# A Helical Minibinder on the Surface of GadX

The surface covered by the binder lay on GadX, a helix-turn-helix transcriptional regulator from Sphingobacterium spiritivorum. It combined short helical stretches with neighbouring loops, presenting methionine, valine and leucine side chains among polar and charged groups. The binder was an 89-residue helical miniprotein. All structures and outcomes described here were predicted by computation, and none was measured.

Target sequence: MEPHWLCSPIFFKKINIREHAVKKEIAQGSEPFTILRDRLICQLHRPWPALEILASEHNMSKTKFVQSFTRIFGKNYSQFYLDARMEKAAKMILEGVSISVTGMEVGYTNLGHFSKIFKRYYGISPRKYAKKKEIILAQTHPTVA

Starting binder: DPIWRQHDRIRAIFLRLPPEAQALVGGVGDEIWDENPEAEDNPPLQWLIMYETMLKEAGDEMSEEDRRATRRAIRELRRMVREFEAAAQ

Predicted complex (target, then binder):
Amino acid sequence: MEPHWLCSPIFFKKINIREHAVKKEIAQGSEPFTILRDRLICQLHRPWPALEILASEHNMSKTKFVQSFTRIFGKNYSQFYLDARMEKAAKMILEGVSISVTGMEVGYTNLGHFSKIFKRYYGISPRKYAKKKEIILAQTHPTVA
Amino acid sequence: DPIWRQHDRIRAIFLRLPPEAQALVGGVGDEIWDENPEAEDNPPLQWLIMYETMLKEAGDEMSEEDRRATRRAIRELRRMVREFEAAAQ
């Protein structure tokens, strides 16, 4: 059963196409990097595709693909994937998905490694992040307190 | 890649559970890693421990159908642990 709420680009802040690239892409119609982003965020539980394969699919050399990716997204492929995985993980935890299931669904084959990467990224462990959800909800709904 | 085939299998086992059982497996906390250091580099064992803990701690509150599904998952995970450990030799 797939968590359906985390497959839309509107739930991500750090993997969007840069503003100037968005206008150019819209003017040119169906742009392959928009399609690629949407594909990748629905596959985060799987290994990320090799850059050589993506470049070939886009009829580009690897060098040209990497340059285009960085220009369009403002970050390299590795950072893009880390940001997407960590943003999805945070939202899954905030929606009440367990830490173990979250790590699995964002593509960490080792759950201890997931916890370490999450802490490095957000500054606190996934368990503490889940408890922070309770505090944030209390502050944004004062009638509950 | 054998690591990703293992990951896909673990995920498939989880997704076949009834939703109520899925929620209970997911409720096992991170502290099991501190209590089970032998599982640190053995992903099938990480999941096996979580399933066994769920059955031990919440099994009497589960339906018989959910307990049966959980026991099937445990048997498959035990096979995966044996395969993982044999490959590591």

Each variant was built from, and compared with, the best design so far, called the incumbent. All mutations were in the binder.

## His7→Phe, Trp33→Leu and Glu61→His

The variant carrying His7→Phe, Trp33→Leu and Glu61→His was a better predicted binder and became the incumbent. In helix 1, His7 had hydrogen-bonded to the backbone of target His45 and Met104. Phe7 gave up those bonds but kept the packing against target Met104 and Thr109, adding Gly107. In helix 2, Trp33 had rested on target Leu111, which Leu33 only grazed, while position 61 in helix 3 made no lasting contact.

Binder Asp30 also gained hydrogen bonds to target Ser100, although binder Ile3, Trp4 and Glu40 lost contacts. Nonpolar packing at position 7 may have helped, but no mutation could be credited alone.

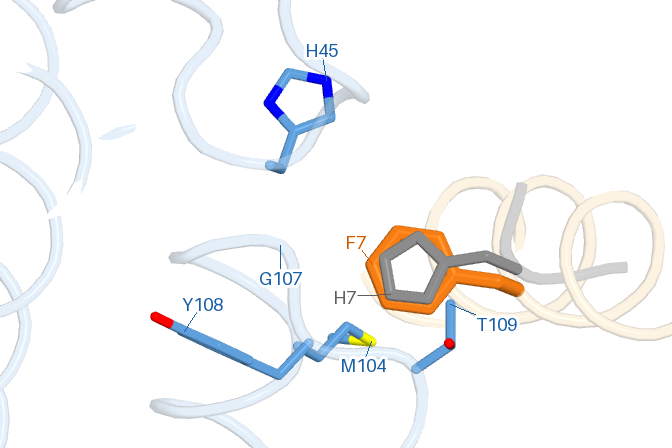
His7→Phe beside target Met104, Gly107 and Thr109, with the old side chain gray, the new one orange and target residues blue. Each close-up shows one of several predicted models, with close polar atoms joined by dashes; some don't hold up in repeat predictions, and the text doesn't count them.

## Leu15→Asn and Asp30→Glu

Leu15→Asn with Asp30→Glu was expected to reduce affinity sharply, and no reliable complex emerged. Leu15, in helix 1, had merely brushed target Glu105. Asp30, in helix 2, had hydrogen-bonded to the target's Ser100 side chain and the backbone of Ile99 and Ser100. Backbone amides at the start of a helix suit a carboxylate, and glutamate's extra carbon may have misplaced it.

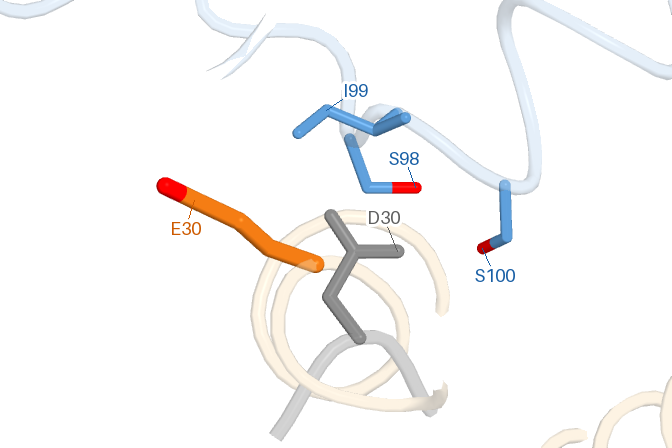
Asp30→Glu near target Ser98, Ile99 and Ser100.

## Leu15→Tyr, Asp30→Tyr and Glu40→Val

Combining Leu15→Tyr, Asp30→Tyr and Glu40→Val gave a much poorer predicted binder. Tyr15 gained hydrogen bonds to target Met1 and Glu105, but Tyr30 kept none of the aspartate's. Val40, in a binder loop, remained marginal like the glutamate before it, and neighbouring Asp41 lost its salt bridge to target Lys116. The new bonds apparently could not make up for those lost.

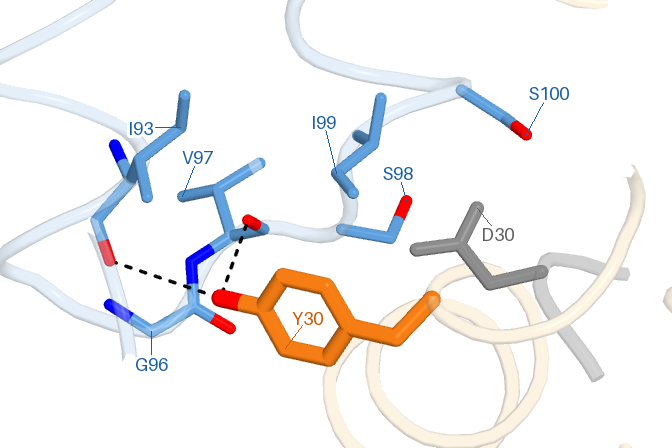
Asp30→Tyr beside the target segment that includes Ser98, Ile99 and Ser100.

## Phe7→Leu, Arg11→Lys and Phe14→His

Phe7→Leu, Arg11→Lys and Phe14→His, all in helix 1, were together predicted to be very harmful, leaving the binder's placement uncertain. All three original residues had packed against target Met104. Arg11 had also formed salt bridges with target Glu2 and Glu105 and a hydrogen bond with His45. Lysine keeps the charge but lacks arginine's broad, flat guanidinium group, and the other mutations reduced nonpolar surface, so each may have contributed.

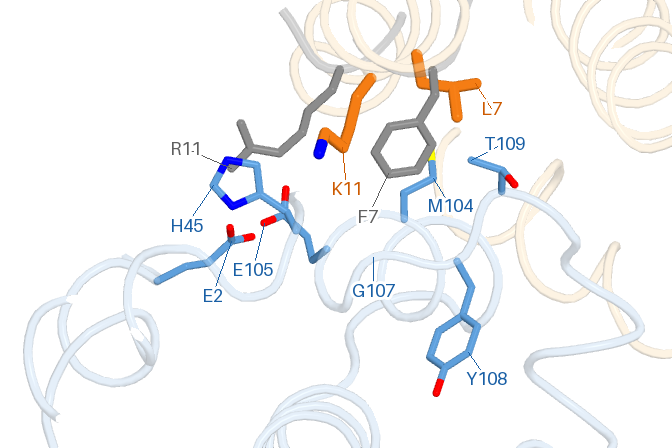
Arg11→Lys and Phe7→Leu near target Glu2, His45, Met104 and Glu105.

## Phe7→Asn, Phe14→Ile and Glu40→Leu

A large drop in affinity was expected from Phe7→Asn, Phe14→Ile and Glu40→Leu, and the complex could not be modelled with confidence. Glu40 had made only glancing contacts. Removing both rings from target Met104, and putting a small polar group at position 7, seemed the likelier cause.

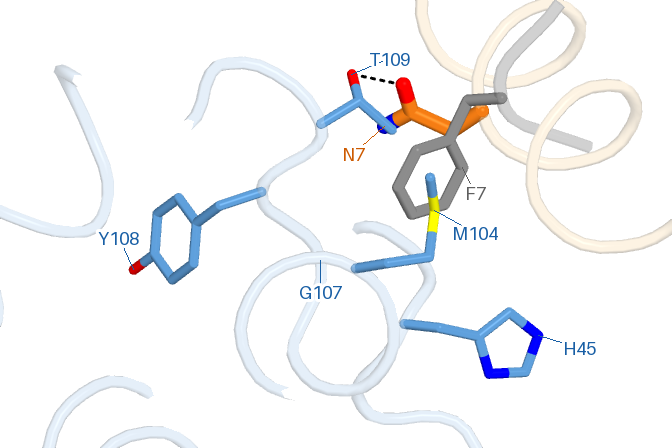
Phe7→Asn near target Met104, Gly107 and Thr109.

## Trp4→Leu and Ile10→Arg

With Trp4→Leu and Ile10→Arg in helix 1, the variant was a far poorer predicted binder. Leu4 kept the tryptophan's contact with target Pro47 but not with Thr109. Arg10, like isoleucine, scarcely reached target Met104, and binder Trp47 lost its packing on target Leu111. These modest shifts did not clearly explain so large a decline.

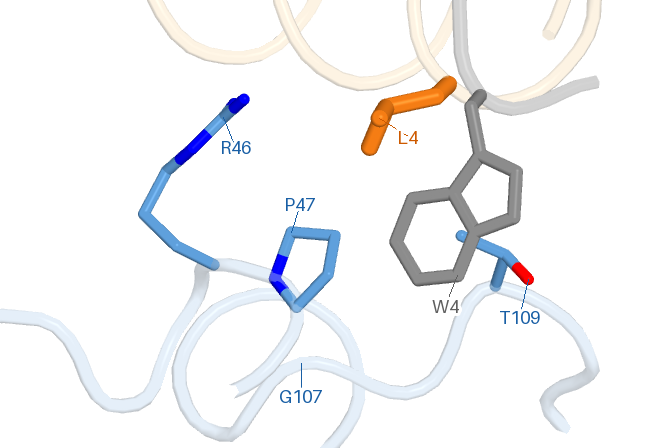
Trp4→Leu near target Arg46, Pro47 and Thr109.

## Leu15→Phe and Glu40→Phe

The pair Leu15→Phe and Glu40→Phe was predicted to be strongly harmful. Both positions went from faint contact to packing, Phe15 against target Glu105 and Phe40 against target Leu111 and Gly112. However, binder Arg11 lost its hydrogen bond to target His45 and its packing on Met104, and binder Phe7 left target Gly107. Bulk at the edges may have unsettled the centre.

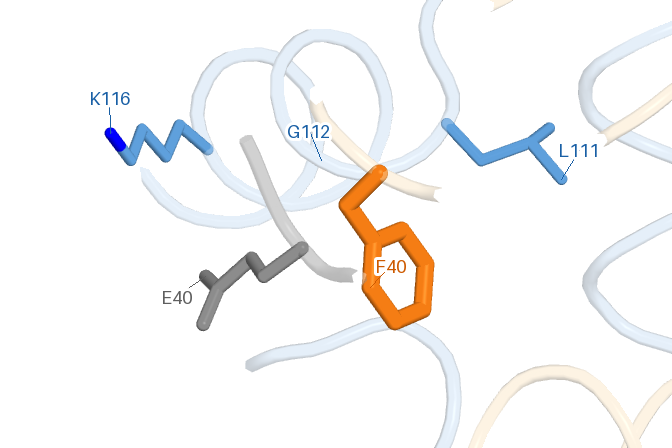
Glu40→Phe beside target Leu111, Gly112 and Lys116.

## Asp30→Glu and Glu40→Ser

Asp30→Glu, this time with Glu40→Ser, yielded a much poorer predicted binder with no dependable bound arrangement. Since Glu40 had contributed little contact, suspicion again fell on position 30, where the right charge seemed insufficient without aspartate's short reach to target Ser100.

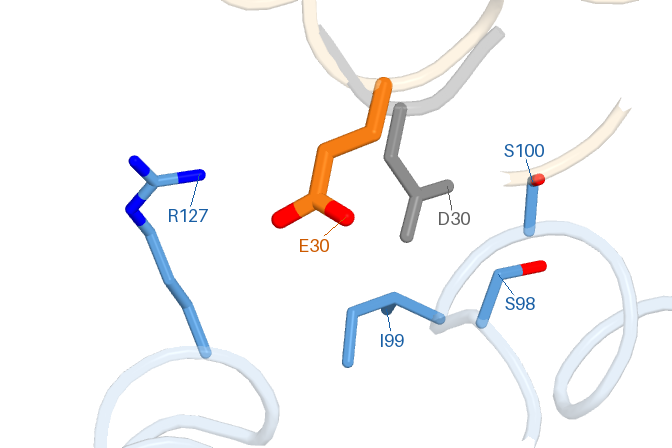
Asp30→Glu near target Ser98, Ile99, Ser100 and Arg127, with the variant overlaid on the incumbent's pose.

## Arg11→Thr and Phe14→Ile

Arg11→Thr and Phe14→Ile were expected to reduce affinity greatly, and no convincing complex was found. Threonine is too short and uncharged to reproduce arginine's salt bridges to target Glu2 and Glu105. Isoleucine lacks the flat face that Phe14 had laid on target Val101 and Met104. Either loss might have been decisive.

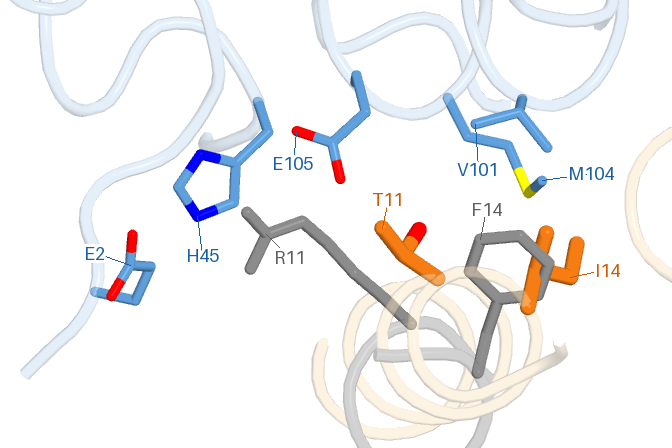
Arg11→Thr and Phe14→Ile near target Glu2, Val101, Met104 and Glu105.

## Asp8→Ala and Asp30→Asn

The variant bearing Asp8→Ala and Asp30→Asn was a far poorer predicted binder, without a well-defined position on the target. Alanine removed the helix 1 carboxylate that had paired with target Arg46. Asparagine preserved the size of Asp30 but exchanged an accepting oxygen for a donor group, probably a worse match for the target's backbone amides. The two effects could not be separated.

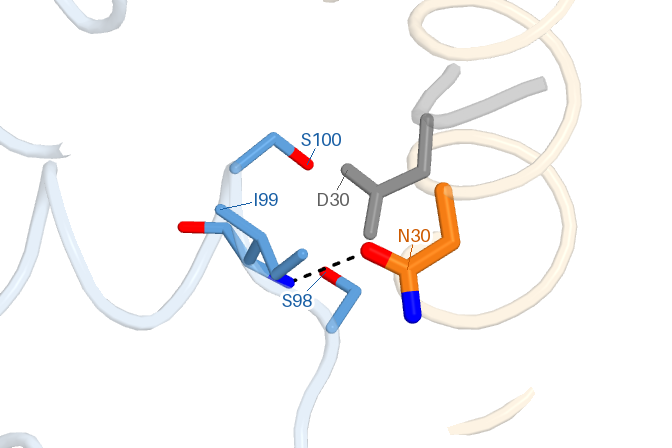
Asp30→Asn beside target Ser98, Ile99 and Ser100.

## Ile3→Thr and Phe14→Trp

Considerable harm was predicted for Ile3→Thr with Phe14→Trp. Near the start of helix 1, Thr3 packed against target Thr109, which isoleucine had only skimmed. Trp14 retained target Val101 but lost Met104, and binder Trp47 parted from target Leu111. The larger ring apparently fitted this nonpolar patch less well.

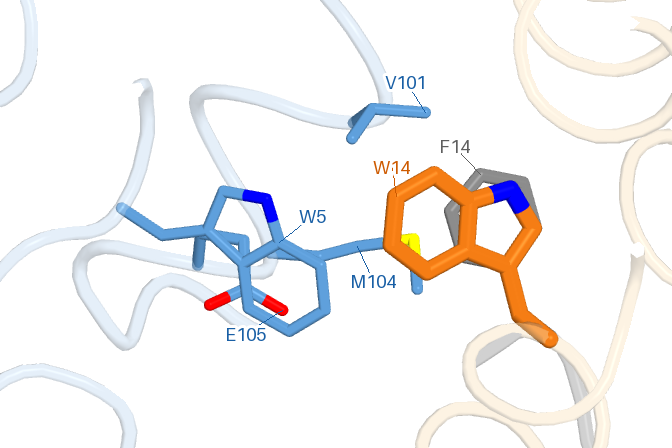
Phe14→Trp near target Trp5, Val101, Met104 and Glu105.

## Phe14→Trp, Leu15→Ala and Pro43→Leu

Together, Phe14→Trp, Leu15→Ala and Pro43→Leu were expected to reduce affinity substantially. Ala15 made no lasting contact, and Leu43, in helix 3, packed on target Asn110 as proline had. Trp14 again missed target Met104, and binder Arg11 lost its packing there too. The repetition implicated tryptophan, although binder Asp41 and Gln46 also lost contacts.

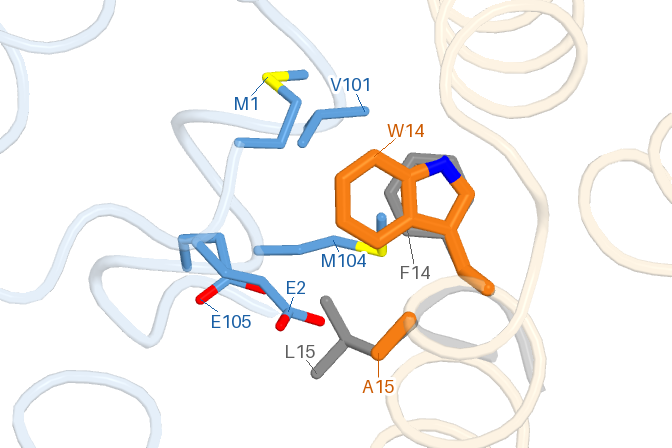
Phe14→Trp and Leu15→Ala near target Glu2, Val101, Met104 and Glu105.

## Phe7→Met, Leu33→Val and Asp41→Glu

Phe7→Met, Leu33→Val and Asp41→Glu were predicted to be harmless but brought no clear gain, so the incumbent stayed. Met7 reproduced the packing on target Met104, Gly107 and Thr109, suggesting that a long nonpolar chain could stand in for the ring. Val33 remained peripheral, and Glu41 preserved the loop's salt bridge to target Lys116.

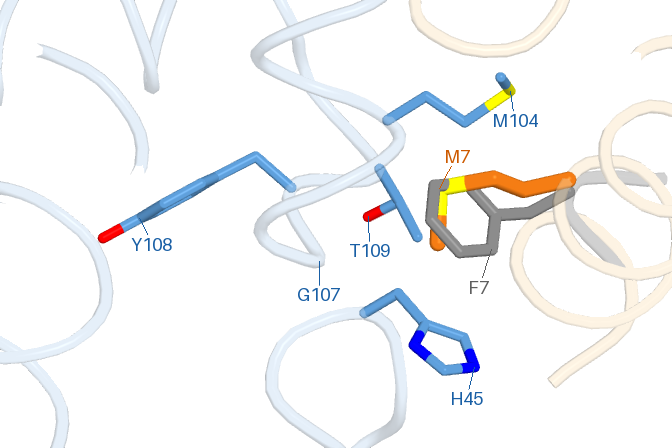
Phe7→Met beside target Met104, Gly107 and Thr109.

## Trp4→Arg and Thr53→Val

Trp4→Arg with Thr53→Val was expected to enhance affinity, and this variant became the incumbent. Arg4 gave up target Thr109 but still packed on Pro47 and added a hydrogen bond to the His45 backbone. Arginine offers both a nonpolar stem and a donating tip, whereas the leucine tried earlier could only pack. Binder Phe7 also gained contact with target Tyr108. Position 53, in helix 3, made no lasting target contact, though valine may have helped indirectly.

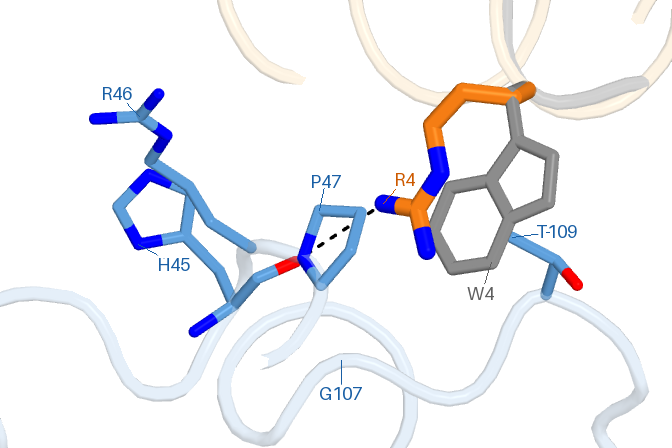
Trp4→Arg near target His45, Arg46 and Pro47.

## Leu15→Lys, Asp30→Tyr and Trp47→Ile

Introducing Leu15→Lys, Asp30→Tyr and Trp47→Ile produced a much poorer predicted binder that could not be placed reliably. Leu15 had been marginal, but Trp47, in helix 3, had spanned target Met104, Thr109 and Leu111 and hydrogen-bonded to the Thr109 backbone. Isoleucine has neither that breadth nor a side-chain donor, and the Asp30 carboxylate was also gone, so two anchors were probably lost at once.

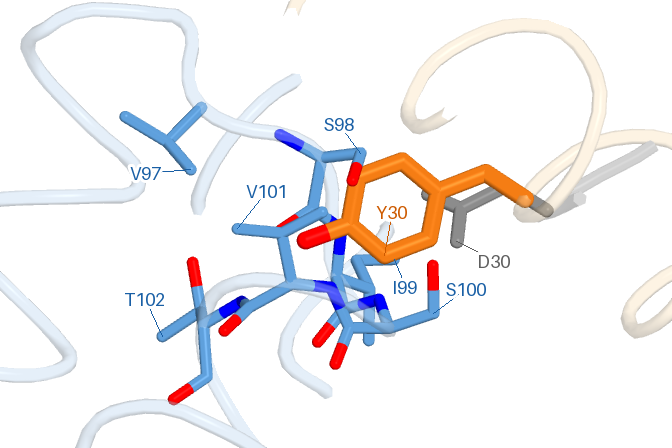
Asp30→Tyr near target Ser98, Ile99 and Ser100, with the variant overlaid on the incumbent's pose.

## Phe7→Glu and Asp41→Glu

Phe7→Glu and Asp41→Glu were predicted to be highly harmful. Glu41 kept the salt bridge to target Lys116, as it had when tolerated earlier. Glu7 retained target Met104 and Thr109 but lost Gly107 and Tyr108, and binder Trp47 lost its packing on target Thr109. A carboxylate against this largely uncharged surface was the more likely culprit.

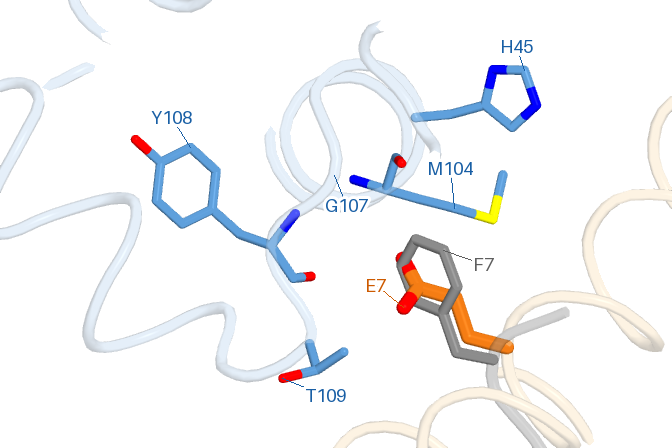
Phe7→Glu near target Met104, Gly107, Tyr108 and Thr109.

## What the GadX surface wanted

The best design carried Trp4→Arg, His7→Phe, Trp33→Leu, Thr53→Val and Glu61→His. It was a far better predicted binder than the starting design, with a confidently modelled interface.

Final binder: DPIRRQFDRIRAIFLRLPPEAQALVGGVGDEILDENPEAEDNPPLQWLIMYEVMLKEAGDHMSEEDRRATRRAIRELRRMVREFEAAAQ

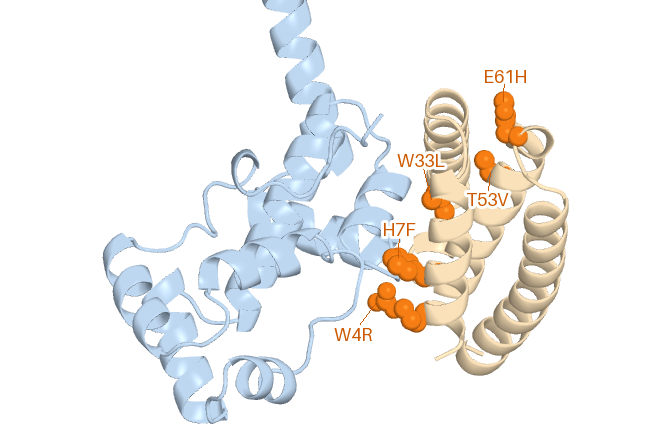
The final complex, with the target pale blue, the binder pale orange and the mutated side chains as orange spheres.

The predictions favored nonpolar cover over target Met104 and its neighbours, supplied by phenylalanine or methionine at binder position 7, phenylalanine at 14 and tryptophan at 47. Around that core they favored binder Arg11 reaching target His45 and Glu105, Arg4 bonding to the target's His45 backbone, and Asp30 bonding to target Ile99 and Ser100. Binder Gln46 held target Asn110 and Leu111, while acidic residues at binder positions 34 and 41 paired with target Arg127 and Lys116.

The predictions disfavored variants that replaced binder Asp30, Arg11, Phe14 or Trp47, even with similar residues, as well as those with a charge at position 7 or extra aromatic bulk at 15 and 40. Because mutations always came in groups, these preferences remained inferences, best supported where the same pattern recurred.